# Side chains at the interface: a minibinder for a SAF domain

The surface that this binder covers is built mostly from loops of its target, a SAF domain-containing protein from Alphaproteobacteria. Isoleucines, prolines and a tyrosine lie there among polar side chains and exposed backbone. The binder, an 85-residue helical miniprotein, meets this patch with its third and fourth helices and its C-terminal tail.

Target sequence: MPLVEPAFILIHPLDNVLVCCRHCEPGLAVQIDGVCETLREPIGVGHKIARRPLAPGESVVKYGAPIGSVTVAVPTGGHVHGHNMRSDYLDSHTRQTANLREETQ

Starting binder sequence: SDNADELESLLERIKTANEKEVKKIARELRRVERRIARESPMKRRVVRSARASFLKQAREKGISLRAVVFMLLVALILFLKNPNS

Every structure and binding outcome here comes from prediction, with nothing measured in the laboratory. Each variant is made from the best design so far and compared with it. Replacements are always in the binder.

## 1. R66P

Binder R66, in helix 4, has no lasting contact with the target. What does R66P do to complex formation?

Result: Complex formation is predicted to be about the same, and R66 stays. Proline only grazes target L3, apparently too lightly to matter.

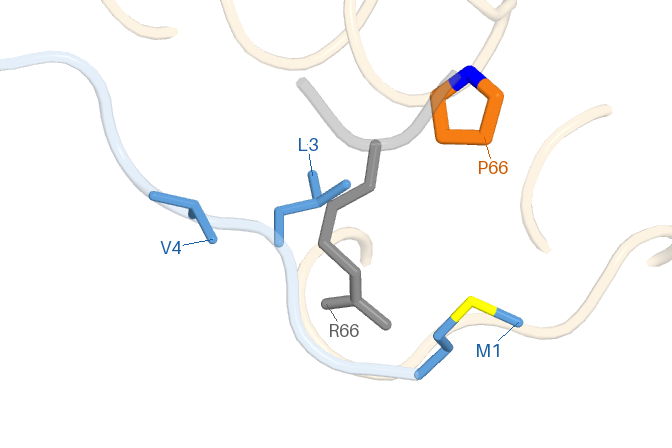
R66P is shown with target M1, L3 and V4, with the old side chain gray, the new one orange and target residues blue. Here and below, any dashes link polar atoms that lie close in one sampled model; the text goes by what most predictions agree on, which may be fewer bonds.

## 2. N84Y

Binder N84, in the tail, brushes target Y89. Does N84Y loosen the binder's hold?

Result: No, the predicted hold becomes firmer, and N84Y is carried forward. Tyrosine rests against target I67, Y89 and R95, while binder S49 loses its packing on target H12. The broad ring probably helps by covering surface that asparagine hardly reaches.

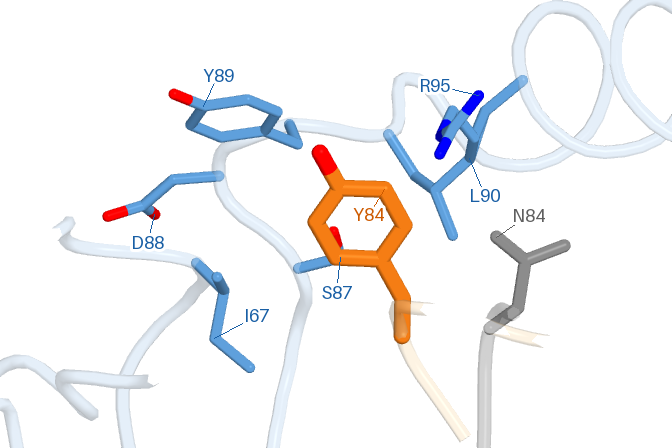
N84Y is shown with target I67, S87, D88, Y89, L90 and R95.

## 3. K43A

Binder K43, in helix 3, makes no consistent target contact. Is K43A likely to reinforce the interaction?

Result: No, the modelled interaction is left much as it is, and K43 stays. Alanine also finds no partner, which may explain the indifference, although the binder shifts and its S49 again meets target H12.

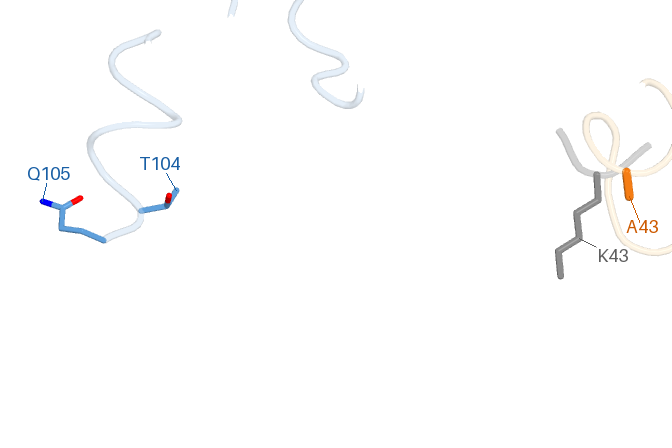
K43A is shown with target T104 and Q105.

## 4. P83K+Y84Q

In the tail, binder P83 skims target K62 and Y63, while binder Y84 lies against target I67, Y89 and R95. Does P83K+Y84Q raise, lower or preserve binding?

Result: It roughly preserves predicted binding, and the pair is not kept. The binder moves, and neither new residue holds a target contact. The contacts do not explain why losing the tyrosine's packing costs so little.

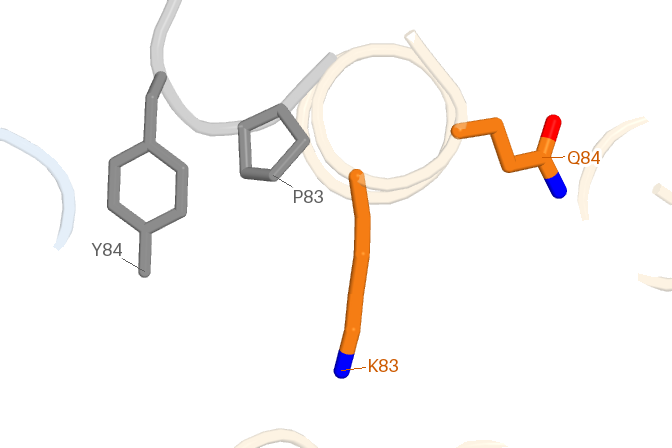
P83K+Y84Q is shown with the old binder laid onto the new pose and no target residue near enough to draw.

## 5. P83E

Binder P83 still lightly touches target K62 and Y63. How does P83E affect complex formation?

Result: Complex formation is predicted to be strongly disfavoured, so P83 stays. The binder can no longer be placed reliably, leaving no contacts to interpret. Lost rigidity alone seems an unlikely cause, since lysine is tolerated alongside Y84Q. The negative charge may be the trouble.

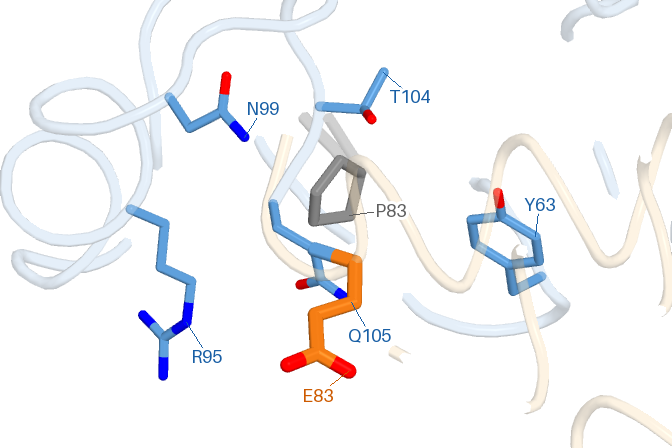
P83E is shown with target Y63, R95, N99, T104 and Q105.

## 6. S64K

Binder S64, in the loop before helix 4, has no stable partner on the target. Does S64K weaken the hold?

Result: No, the computed hold is firmer, and S64K joins the best design so far. The binder settles differently, but lysine has no stable target partner either, so direct contacts do not account for the gain.

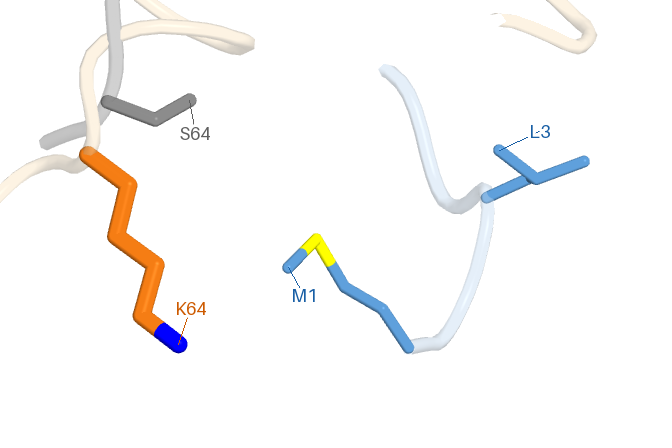
S64K is shown with target M1 and L3.

## 7. M71V

Binder M71, in helix 4, packs against target I9. Is M71V likely to strengthen the interaction?

Result: No, it is predicted to undermine it severely, and M71 is retained. No dependable arrangement of the complex emerges. Valine is shorter and branches next to the backbone, so it may both fall short of target I9 and suit the helix less well.

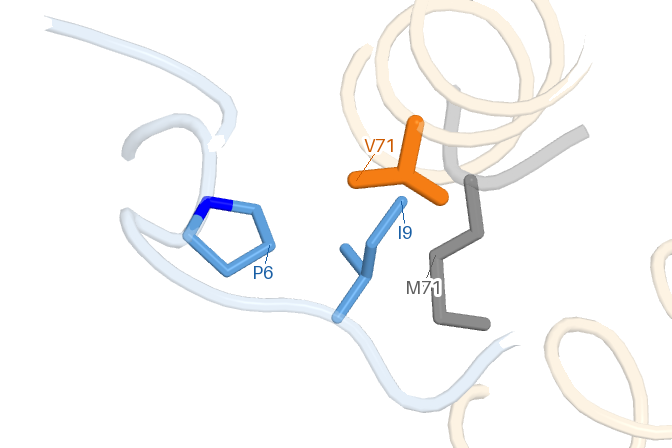
M71V is shown with target P6 and I9.

## 8. S53N

Binder S53, in helix 3, now makes only glancing contact with target L10, I11, H12 and P13. Does S53N raise, lower or preserve binding?

Result: It greatly raises predicted binding and is carried forward. Asparagine hydrogen-bonds to the backbone of target L10 and I11 and packs against target P13. Its amide reaches farther than serine's hydroxyl and offers separate donor and acceptor groups, which probably match this loop's exposed backbone.

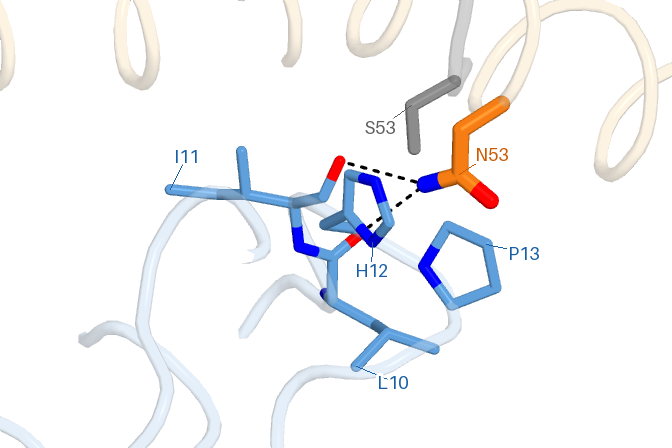
S53N is shown with target L10, I11, H12 and P13.

## 9. L78F

Binder L78, in helix 4, sits against target G46. What follows for complex formation with L78F?

Result: Complex formation is predicted to be strongly disfavoured, and L78 stays. Phenylalanine reaches target V19 and V45 as well as G46, but binder F54 loses its packing on target I9. The larger ring may prop the surfaces apart elsewhere, so more local contact need not mean a better fit.

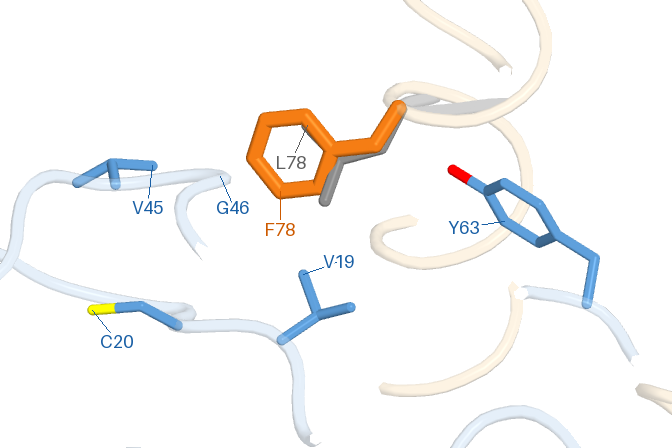
L78F is shown with target V19, C20, V45, G46 and Y63.

## 10. Y84D

Binder Y84 now rests on target I67 and T94. Does Y84D reduce the binder's hold?

Result: Yes, the predicted hold is much reduced, and Y84 stays. Aspartate scarcely reaches target I67, and the backbone of binder S85 loses its hydrogen bond to target K48. So short a side chain probably brings charge close to the isoleucine while offering little to pack with.

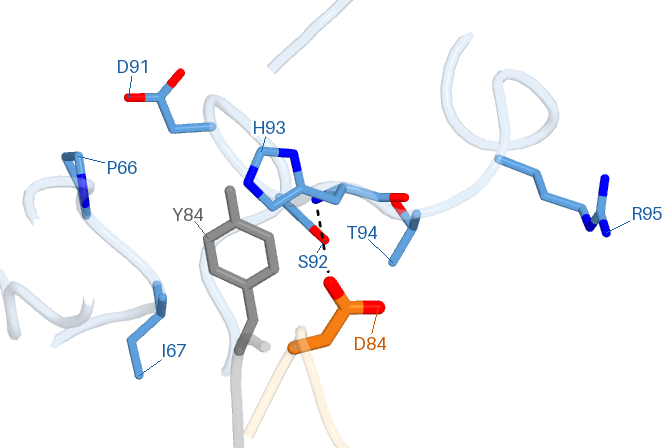
Y84D is shown with target P66, I67, D91, S92, H93, T94 and R95.

## 11. A75M

Binder A75, in helix 4, touches target I11, and its backbone hydrogen-bonds to target Y63. Is A75M likely to reinforce the interaction?

Result: No, the modelled interaction is badly undermined, and A75 stays. Methionine still meets target I11, but the binder shifts and its V74 leaves target I9. Target Y63 loses hydrogen bonds to the binder backbone at 75 and 79, bonding at P83 instead. There seems to be too little room for a long side chain.

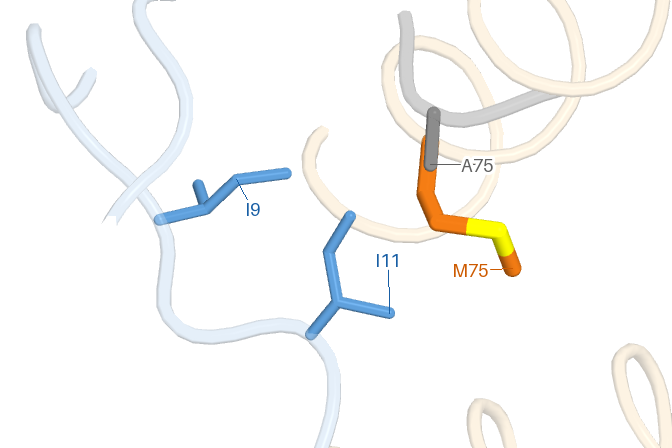
A75M is shown with target I9 and I11.

## 12. F70L+L78T

In helix 4, binder F70 covers target E5, P6 and C21, and binder L78 meets target G46. Does F70L+L78T raise, lower or preserve binding?

Result: It sharply lowers predicted binding, and neither replacement is kept. L70 retains only target C21, while T78 merely skims target V19, G46, K62 and Y63. Thinner nonpolar packing is a plausible cause, but the loss cannot be assigned to either replacement alone.

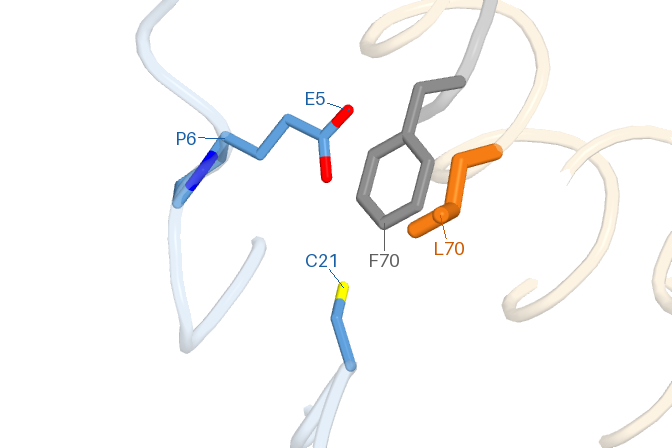
F70L is shown with target E5, P6 and C21.

## 13. E19P

Binder E19, in helix 2, has no lasting target contact. What does E19P do to complex formation?

Result: Complex formation is predicted to be essentially unaffected, and E19 stays. Proline does not engage the target either, although binder Y84 regains its packing on target Y89. Proline often disrupts helices, but this position lies away from the interface, which may limit any effect.

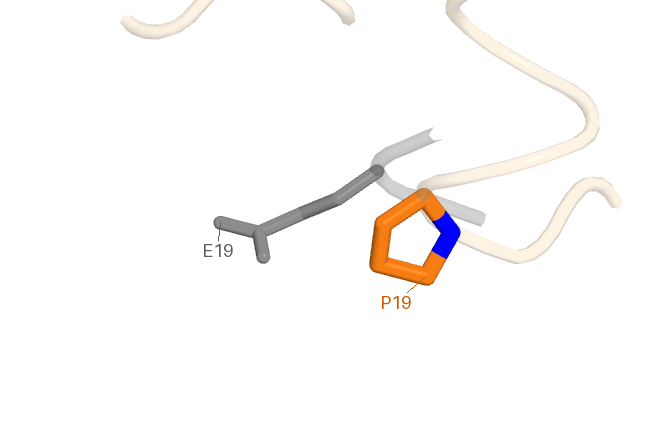
E19P is shown with no target residue close enough to draw.

## 14. S49D

Binder S49, in helix 3, just grazes target H12. Does S49D loosen the hold?

Result: No, the hold is predicted to tighten, and S49D is carried forward. Aspartate both hydrogen-bonds to and packs against target H12, and binder Y84 picks up target Y89. A carboxylate is a good acceptor for a histidine ring NH, which probably underlies the gain.

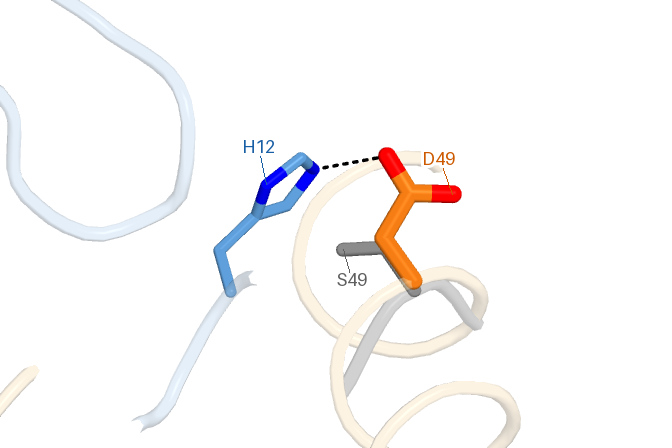
S49D is shown with target H12.

## 15. Y84E

Binder Y84 now lies against target I67 and Y89. Is Y84E likely to strengthen the interaction?

Result: No, the computed interaction is about the same, and Y84 stays. Glutamate keeps target I67 but loses Y89, and the backbone of binder P83 gains a hydrogen bond to target K62. Its extra methylene may allow packing that aspartate cannot manage, though the binder has also acquired S49D since that comparison.

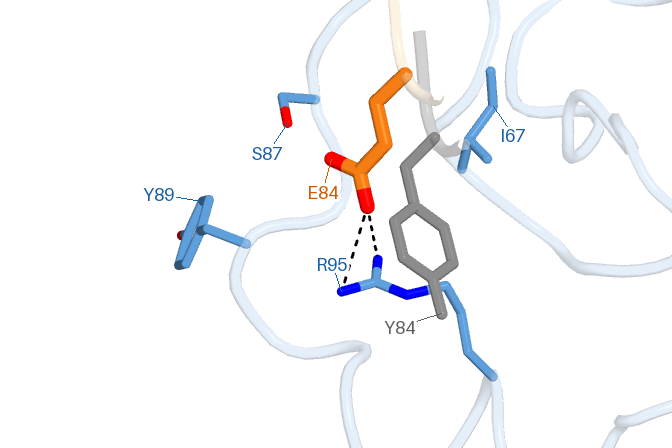
Y84E is shown with target I67, S87, Y89 and R95.

## 16. A75L

Binder A75 still contacts target I11 and bonds through its backbone to target Y63. Does A75L raise, lower or preserve binding?

Result: It lowers predicted binding and is set aside. Leucine packs against target I11 and Y63, and the backbone of binder P83 bonds to target K62 and Y63. However, the backbone bonds from binder 75 and 79 to target Y63 disappear, as does the hydrogen bond from binder D49 to target H12. As with methionine, added bulk seems to disturb a close fit.

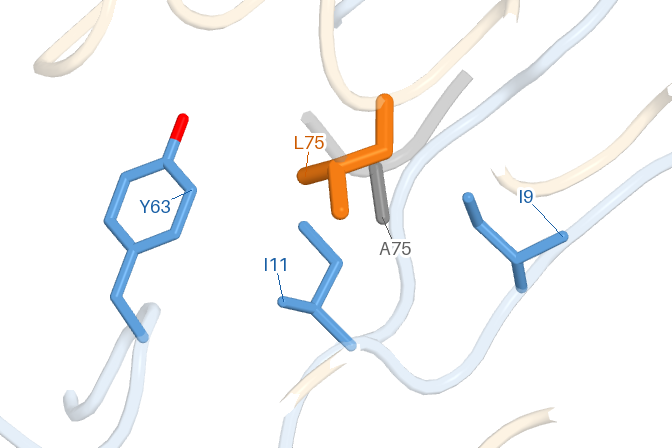
A75L is shown with target I9, I11 and Y63.

## 17. A75G+F79V

In helix 4, binder A75 rests on target I11 and binder F79 on target Y63, and both backbones hydrogen-bond to that tyrosine. How does A75G+F79V affect complex formation?

Result: Complex formation is predicted to be strongly disfavoured, and the pair is dropped. Glycine hardly meets target I9 and I11, valine still packs against target Y63, and both backbone bonds are gone. Binder L78 gains contact with target V19. Both new residues are smaller and less inclined to form helices, so either or both could be responsible.

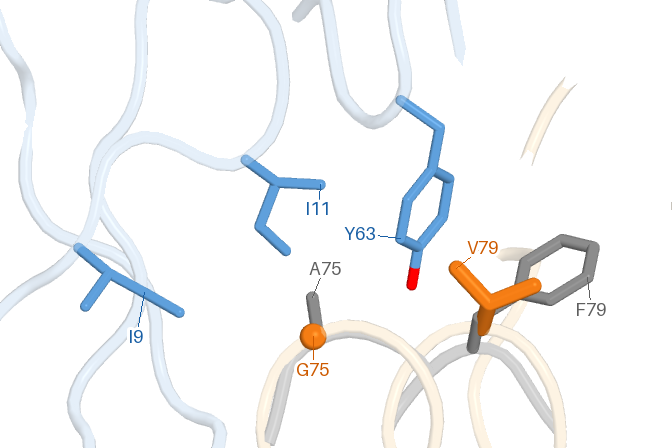
A75G+F79V is shown with target I9, I11 and Y63.

## 18. K64S+R66N

Binder K64, in the loop, has no regular target contact, and binder R66, in helix 4, brushes target L3. Does K64S+R66N reduce the hold?

Result: No, the predicted hold becomes firmer, and both replacements are kept. S64 remains unengaged, while N66 hydrogen-bonds to the backbone of target M1 and packs against target L3. Elsewhere, binder F70 reaches target L3, binder P41 meets target T104, and binder R45 forms a salt bridge with target E103. These contacts at both ends of the target chain may explain the gain, but neither replacement is tested alone in this design.

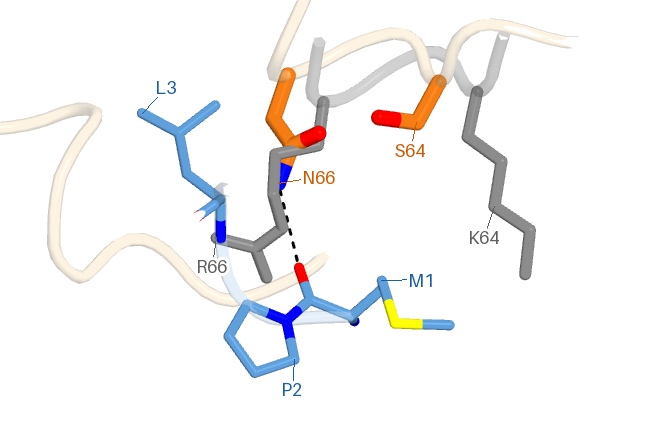
K64S+R66N is shown with target M1, P2 and L3.

## The best design overall

Variant 18 ranks highest. It carries S49D+S53N+R66N+N84Y relative to the start, with position 64 back at serine. It is predicted to bind far better than the starting design, and its interface is modelled with confidence.

Final binder sequence: SDNADELESLLERIKTANEKEVKKIARELRRVERRIARESPMKRRVVRDARANFLKQAREKGISLNAVVFMLLVALILFLKNPYS

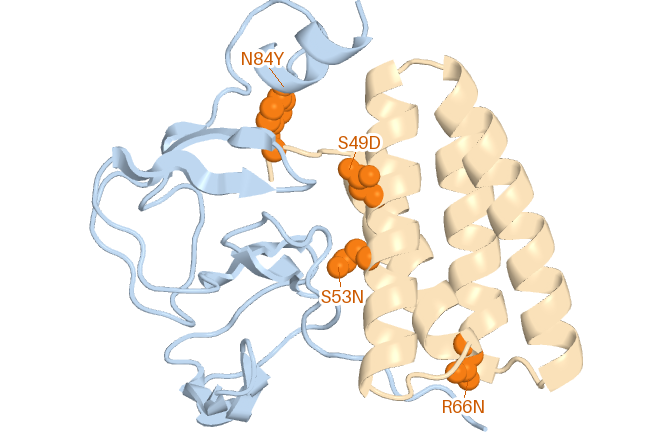
The whole final complex is shown with the target pale blue, the binder pale orange and side chains that differ from the start as orange spheres.

## What this target wants from a binder

The predictions favour a closely fitted nonpolar face on helix 4. Binder M71 lies on target P6 and I9, binder A75 on target I11, and binder L78 on target G46. Size appears to matter as much as hydrophobicity: long and flexible at 71, small at 75 and medium at 78. Binder F70 and F79 add aromatic packing, though each is replaced only as part of a pair. Binder F54 and V74 also pack into this patch but are not varied.

Around that face, the predictions favour short polar side chains with a definite partner. The clearest case is binder N53, which bonds to the backbone of target L10 and I11, followed by binder D49 against target H12. Binder N66 appears to suit the target's N terminus, with the caveat that it arrives together with K64S.

In the tail, tyrosine at binder 84 is favoured over asparagine and covers target I67 and Y89. A ring is not essential, since glutamate fares about as well, as does glutamine paired with P83K.

The predictions argue against valine at binder 71, bulky residues at 75, phenylalanine at 78, glutamate at 83 and aspartate at 84. They also disfavour trimming the nonpolar face with F70L+L78T or A75G+F79V. Overall, they favour keeping the fit of helix 4 and adding hydrogen bonds around it.